Mutations in a minibinder against a Streptomyces SsgA family regulator

The target was an SsgA family sporulation/cell division regulator from Streptomyces.

Target sequence: MSSRTMPADPLAGDAPVPPEAWPTHLVNPQGLRAVYGAEPPPLTAVRLRQVTLHEDGPALTLRLDLPYPADPPRKWAAQGFDTVQTELAFTGLSALTLYGFGTEITADVTLTAAGDGVAVHVTAPETTVEAVARTVHLAALRAYAQE

Starting binder: MKIIMEEILLVEKIDKNIWIEISLIEYSDGKKRKYVYQYFAENGDELTNNGEPILEVDADMSFEEIKKEVKKIVLN

Structure prediction before any mutation:
Amino acid sequence: MSSRTMPADPLAGDAPVPPEAWPTHLVNPQGLRAVYGAEPPPLTAVRLRQVTLHEDGPALTLRLDLPYPADPPRKWAAQGFDTVQTELAFTGLSALTLYGFGTEITADVTLTAAGDGVAVHVTAPETTVEAVARTVHLAALRAYAQE
Amino acid sequence: MKIIMEEILLVEKIDKNIWIEISLIEYSDGKKRKYVYQYFAENGDELTNNGEPILEVDADMSFEEIKKEVKKIVLN
Repeated sequence: MSSRTMPADPLAGDAPVPPEAWPTHLVNPQGLRAVYGAEPPPLTAVRLRQVTLHEDGPALTLRLDLPYPADPPRKWAAQGFDTVQTELAFTGLSALTLYGFGTEITADVTLTAAGDGVAVHVTAPETTVEAVARTVHLAALRAYAQE
Repeated sequence: MKIIMEEILLVEKIDKNIWIEISLIEYSDGKKRKYVYQYFAENGDELTNNGEPILEVDADMSFEEIKKEVKKIVLN
């Protein structure tokens, strides 16, 4: 590979930046870290249960099933829980696209920085949700046992 | 009666070395309670606890009232 002119300045951003975990975009990531530790749950192939739009904000809330942690909190293991559900609330929306919707949606969800805000992309075979917001927060994190 | 759902409501640092979790606990008969757990930060991003609540209160007790009670327990 040719050494094309990379900046010779050692401060020009050639230091590696670790990939950011998606909870770092949240204003309140501590609940996820209490459950999953330093390794966040993947948002690939997650069940999308609900999309809610609110005029106040304006806001978008996504309800998702998260992978159950491999090393669950002792309090959840004692109850025989096997399901984790979260709600992510995006506020200060400046862009929103929703295409399709249905039952039993399995989606890939990505969060990325968008200027000073955050962008979310939900991709599923028959459903797409894309939005840009000023902030995102963890609005719910709950566990239970499915019947 | 058994616990059928737990919801983490708040994870917050209340003192230099003290993190708490306030969770809502739902029982099979529909009753709800709040449990408080104590966590310790092992590094800036990792929290641990022993899985036993330090306080159990009515579900309608406010976060501010709960934090006052917790401070009596852990700061004395």

All structures and outcomes here were computed predictions, and no affinity was measured.

The first mutant carried Glu6Arg and Glu21Ala. Both binder glutamates, on the first and second strands, formed salt bridges with target Lys75. Glu6 also lay against target Trp76 and Phe81 and shared a backbone hydrogen bond with Ala143. The predicted effect was strongly negative, and the starting design remained the running best. The mutant could not be placed reliably, plausibly because Lys75 had lost its acidic partners and faced a like charge.

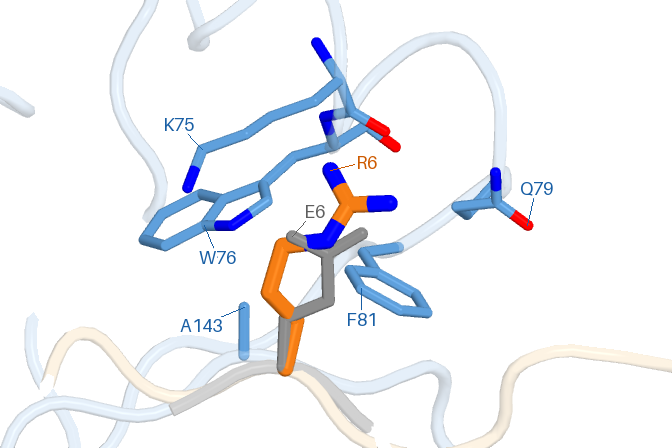
Glu6Arg overlaid on the earlier pose, with the old side chain gray, the new one orange, and target Lys75, Trp76 and Phe81 blue. Only one of the repeated predictions is pictured each time, with dashes for its possible hydrogen bonds; the text goes by what most predictions agree on, which may be fewer bonds.

Glu6Asp shortened the same acid, while Tyr37Phe removed the hydroxyl from a third-strand ring resting on target Lys75. Predicted binding was stronger, and both mutations were kept. Asp6 retained the salt bridge, packed against Lys75 and added a hydrogen bond to target Trp76, although binder Ile8 lost touch with that tryptophan. Phe37 stayed on Lys75. The shorter acid probably fitted this site better, though neither mutation was tested alone.

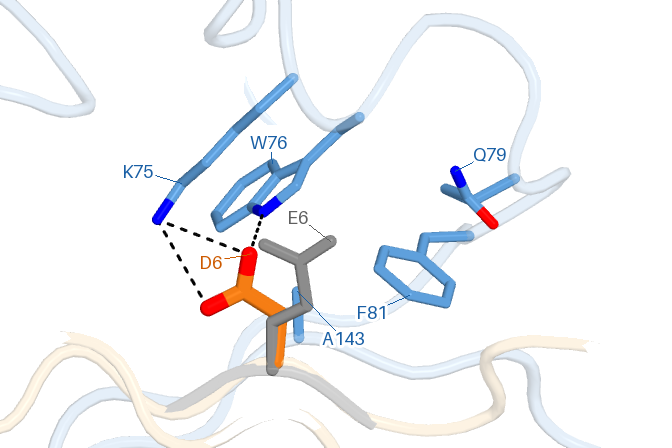
Glu6Asp beside target Lys75, Trp76, Phe81 and Ala143.

Glu7Gly removed a first-strand salt bridge to target Arg142, and Leu47Asn changed a loop residue that grazed target Gln30. The pair was predicted to be tolerated, but brought no gain and was not kept. Gly7 only brushed the target, Asn47 met target Pro73, and nearby packing rearranged. Either the Arg142 bridge mattered little or the new contacts offset its loss.

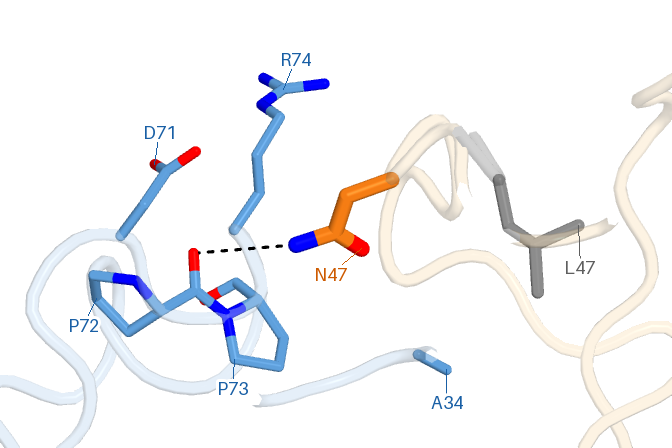
Leu47Asn near target Pro73 and Arg74, with the old binder overlaid on the new pose.

Met5His altered a first-strand residue lying on target Tyr144, and Glu21Ile replaced an acidic partner of target Lys75. Predicted binding was much weaker. His5 packed against target Arg142 and Tyr144, but Ile21 only skimmed target Ala34, and binder Asp6 no longer packed against Lys75. The missing salt bridge was the likelier cause.

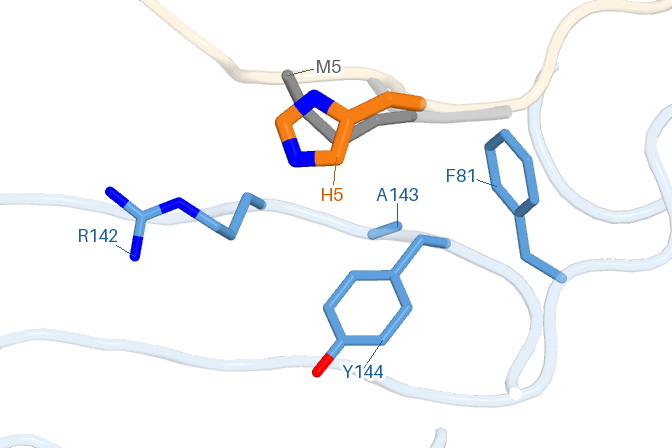
Met5His beside target Arg142 and Tyr144.

Val11Ser made a first-strand contact with target Gln30 and Gly31 smaller and polar, while Glu21Ala removed the acid facing target Lys75. This mutant was predicted to be very damaging. The binder shifted, Ser11 held only Gln30, and Ala21 had no lasting contact. This again suggested that Glu21 anchored the binder, though lost valine packing may have contributed.

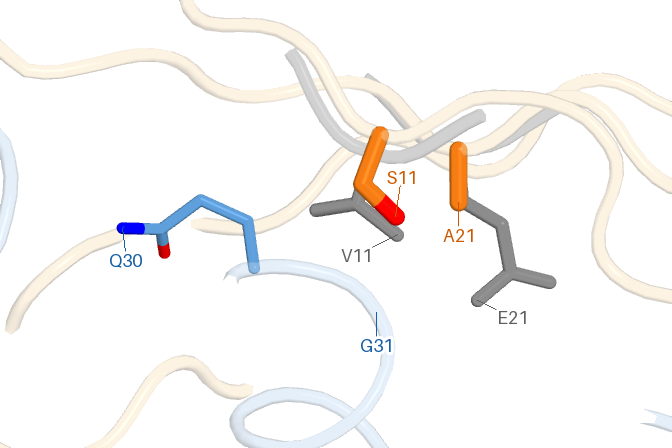
Val11Ser and Glu21Ala with target Gln30 and Gly31, the old binder overlaid on the new pose.

Ile8Val trimmed a first-strand residue whose backbone bonded to target Leu141, and Gly44Val added a side chain at a loop position with no regular target contact. The predicted effect was positive, making this the running best. Val8 kept the backbone bond, Val44 settled against the target helix at Gln30, Arg33 and Ala34, and binder Asp45 reached target Gly37 and Ala38. Covering more of the helix with a compact nonpolar group probably helped, although the share due to Val8 was unknown.

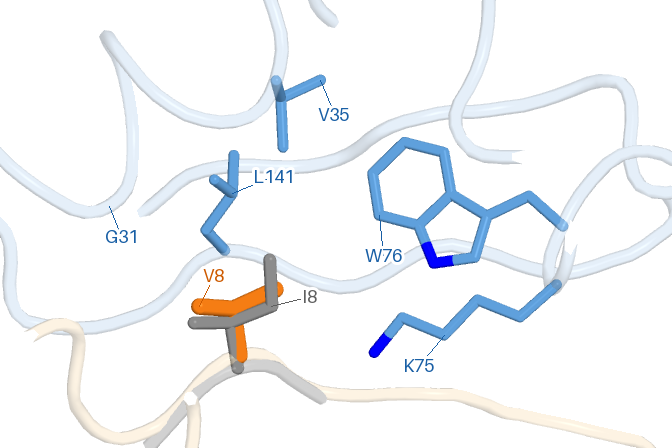
Ile8Val among target Val35, Trp76 and Leu141.

Ile4Val, Asp45Glu, Thr48Asn and Asn49Gly came together. On the first strand, Ile4 lightly touched the target around Tyr144. In the loop, Asp45 paired with target Arg33 and lay on Gly37 and Ala38, Thr48 had no stable partner, and Asn49 grazed target Arg74. The set was predicted to be advantageous and was carried forward. Val4 remained peripheral, while Glu45 added packing against Arg33. The backbones of Asn48 and Gly49 hydrogen-bonded to that of target Ala34, and binder Asn50 bonded to the Arg74 backbone. Glycine and asparagine adopt turn conformations readily, which may have let the loop lie closer.

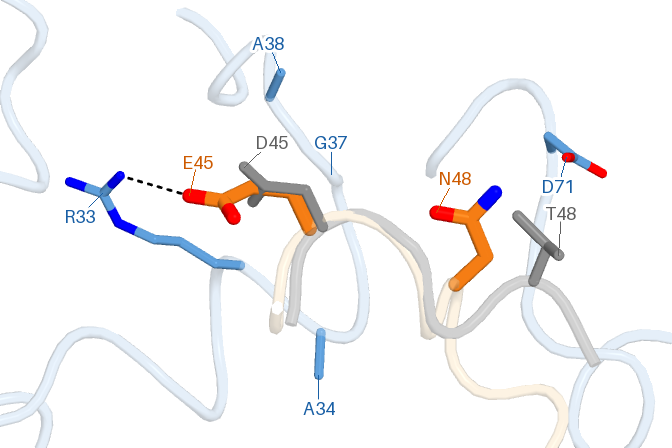
Asp45Glu and Thr48Asn near target Arg33, Ala34, Gly37 and Ala38.

Asp6Met replaced the acid held by target Lys75 and Trp76, and Val44Thr put a hydroxyl into the contact with target Gln30, Arg33 and Ala34. Predicted binding was weaker. Met6 spread onto target Gln79 and Phe81 but lacked the salt bridge and the Trp76 hydrogen bond, while Thr44 lost Ala34. The extra packing apparently could not repay these losses.

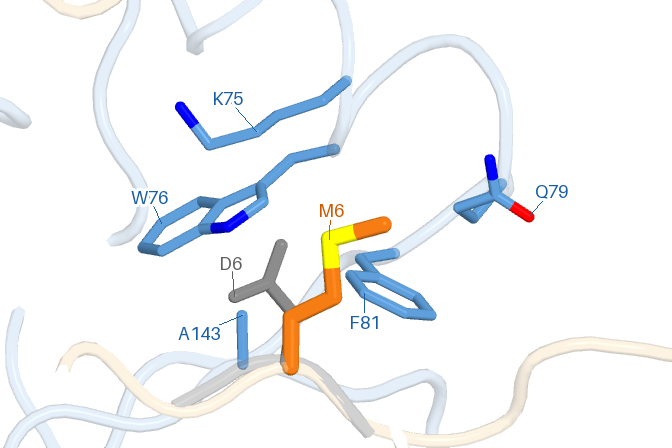
Asp6Met among target Lys75, Trp76, Gln79 and Phe81.

The next mutant combined Val11Asn, Glu21Thr, Phe37Leu and Glu45Arg. Val11 had rested on target Gln30, Gly31 and Ala34, Glu21 and Phe37 had held target Lys75, and Glu45 had paired with target Arg33. A strongly negative effect was predicted, and no dependable binding arrangement emerged. Stripping partners from Lys75 while setting a positive charge beside Arg33 was a plausible explanation.

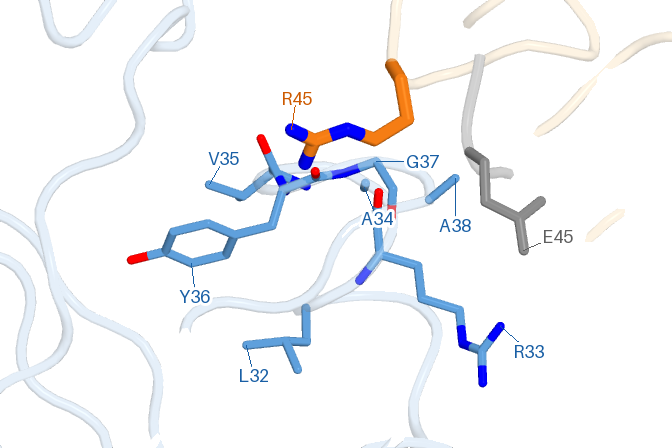
Glu45Arg overlaid on the earlier pose, near target Arg33, Gly37 and Ala38.

Ile3Leu and Phe37Leu changed residues touching target Gln79 and Lys75, respectively, while Asn48Leu and Gly49Tyr changed the loop pair bonded to target Ala34. The combination was predicted to be damaging. Leu3 and Leu37 kept their partners. Leu48 met target Val35 and Tyr49 bonded to target Asp71, but the loop's hydrogen bonds to the Ala34 and Arg74 backbones disappeared. The new side chains probably disturbed the turn.

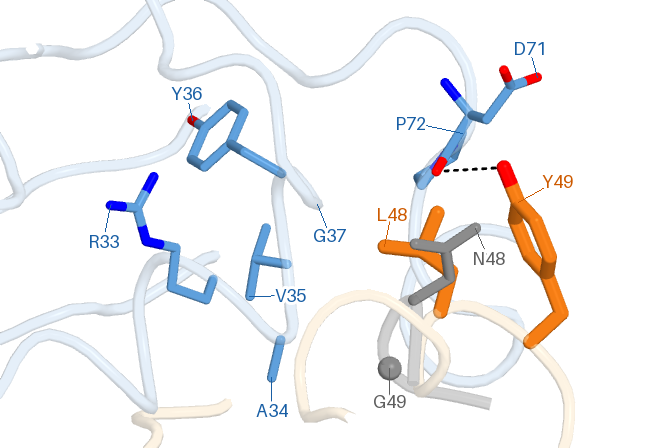
Asn48Leu and Gly49Tyr near target Ala34, Val35 and Asp71.

Ile3Met, beside target Gln79, accompanied Asp6Asn, which neutralized the partner of target Lys75 and Trp76 with little change in size. The predicted effect was negative. Met3 additionally reached target Phe81, but Asn6 lost both the salt bridge and the Trp76 hydrogen bond. Position 6 therefore seemed to need charge as well as shape.

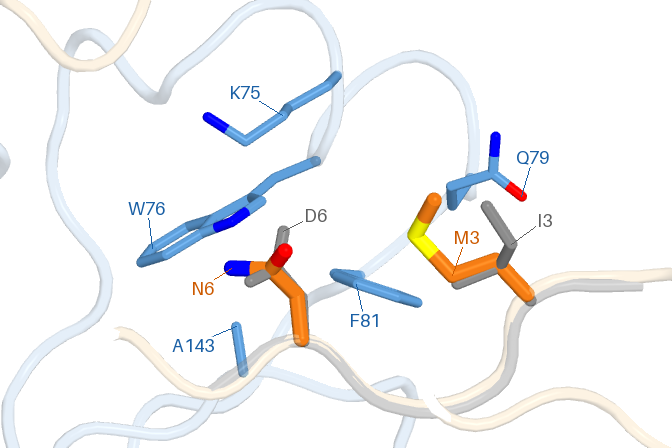
Asp6Asn and Ile3Met with target Lys75, Trp76, Gln79 and Phe81.

Glu7Gln, Glu21Arg and Glu45Ile removed acids paired with target Arg142, Lys75 and Arg33, respectively, and Gly49Glu replaced the glycine bonded to target Ala34. Predicted binding was far weaker. The binder moved, bringing Ile45 onto target Val35, Pro73 and Trp76 and leaving the other new residues without lasting contacts. Even binder Asp6 lost its salt bridge, suggesting that charge pairing had helped orient the binder.

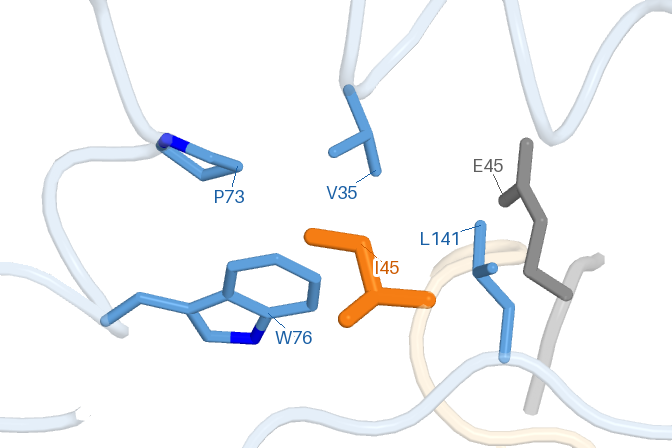
Glu45Ile near target Val35, Pro73 and Trp76, with the old binder overlaid on the new pose.

Phe37Val removed the ring against target Lys75, and Asn50Glu changed the loop residue bonded to the backbone of target Arg74. These mutations were predicted to be highly damaging. Glu50 traded that bond for a salt bridge with Arg74, Val37 fell out of contact, and binder Val44 and Glu45 lost some packing. Valine was probably too short to support Lys75, and glutamate could not donate the hydrogen bond that asparagine had.

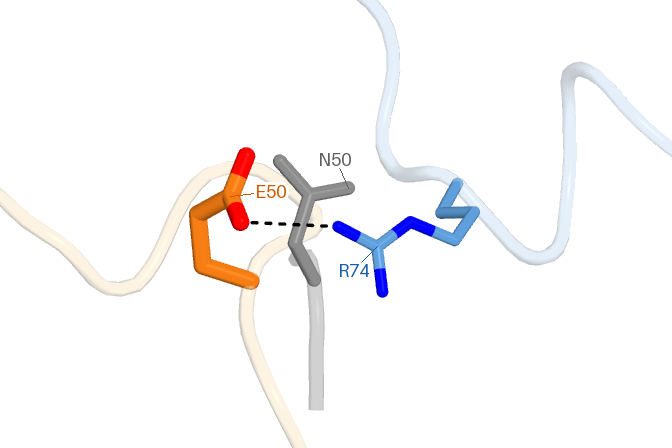
Asn50Glu beside target Arg74, with the old binder overlaid on the new pose.

Another mutant carried Val4Ile, Asp6Glu, Val44Pro and Asn50Asp. Val4 had been peripheral, Asp6 had held target Lys75 and Trp76, Val44 had covered the target helix around Arg33, and Asn50 had bonded to target Arg74. The predicted effect was negative. Ile4 changed little, but Glu6 here made neither the salt bridge nor the Trp76 hydrogen bond. Pro44 only grazed the helix, and Asp50 swapped the bond to the Arg74 backbone for a salt bridge. Any of these losses could have contributed.

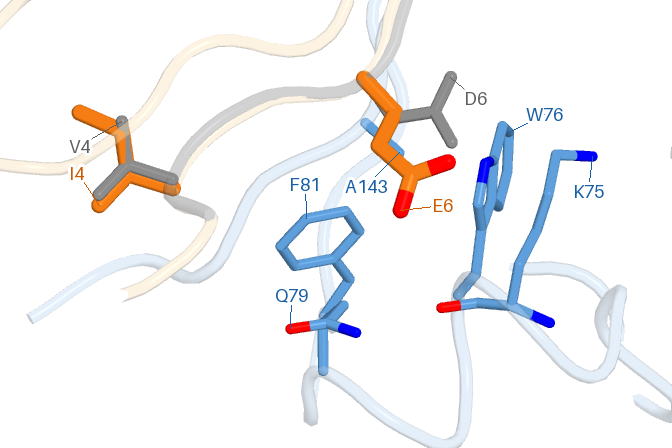
Asp6Glu and Val4Ile with target Lys75, Trp76, Phe81 and Ala143.

Val4Ile was also tried with Glu7Pro, Val8Glu and Glu45Ala. Val4 had sat at the interface edge, Glu7 and Glu45 had paired with target Arg142 and Arg33, and Val8 had packed and bonded with target Leu141. Much weaker binding was predicted, with no trustworthy placement from which to read contacts. Proline may have broken the strand's regular hydrogen bonding, while Glu8 put a charge by a nonpolar patch and Ala45 left Arg33 without its partner.

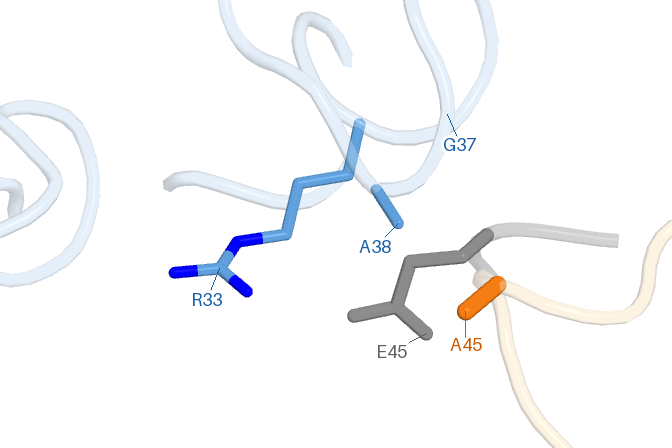
Glu45Ala overlaid on the earlier pose, beside target Arg33, Gly37 and Ala38.

Val8Gly removed the side chain against target Leu141, and Asn48Glu altered a loop residue bonded to target Ala34. The pair was predicted to be damaging. Gly8 kept only its backbone bond, Glu48 found no stable partner, and binder Gly49 and Asn50 lost their hydrogen bonds to the target. Reduced strand packing and a loosened loop were both plausible causes.

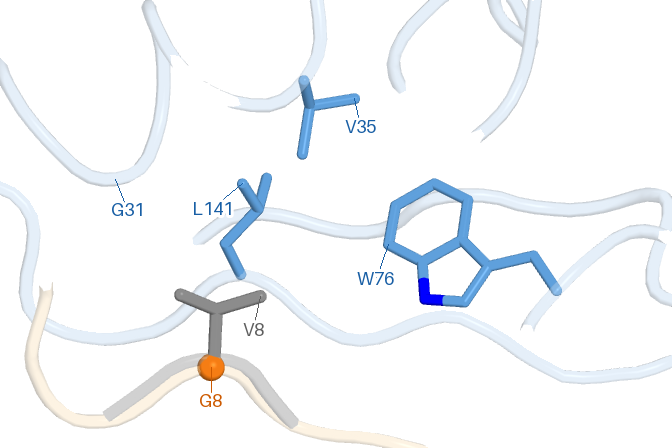
Val8Gly among target Val35, Trp76 and Leu141.

The best design overall carried Ile4Val, Glu6Asp, Ile8Val, Tyr37Phe, Gly44Val, Asp45Glu, Thr48Asn and Asn49Gly. Its interface was modelled with confidence, and its predicted binding was far stronger than that of the starting design.

Final binder: MKIVMDEVLLVEKIDKNIWIEISLIEYSDGKKRKYVFQYFAENVEELNGNGEPILEVDADMSFEEIKKEVKKIVLN

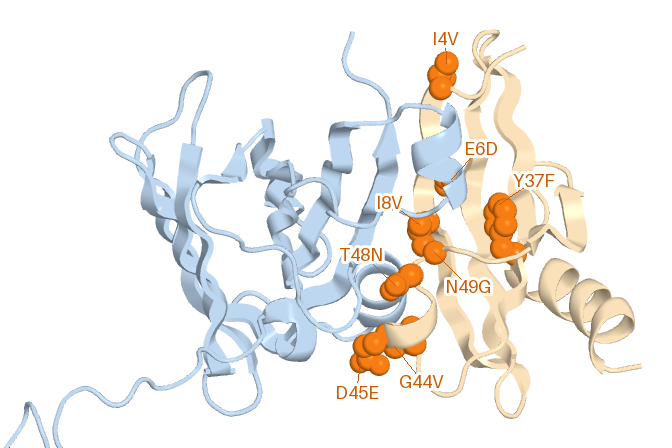
The final complex, with the target pale blue, the binder pale orange, and side chains that differ from the start as orange spheres.

The predictions favored a binder whose first strand paired with the backbone of target Leu141 and Ala143, with a nonpolar residue such as valine at position 8. Around target Lys75 they favored a short acid at binder position 6, which also bonded to target Trp76, along with glutamate at 21 and an aromatic ring at 37. The target helix from Gln30 to Ala34 suited compact nonpolar residues at binder positions 11 and 44 and an acid at 45 facing Arg33. Binder Asn48, Gly49 and Asn50 supplied a loop able to hydrogen-bond to the target backbone at Ala34 and Arg74.

Because mutations were always combined, these preferences remained inferences. The binder's Glu7 salt bridge appeared dispensable, but the predictions disfavored mutants that removed the acids at 6, 21 or 45, put proline in the pairing strand, shrank residue 37, enlarged residues 48 and 49, or exchanged the Asn50 hydrogen bond for a salt bridge.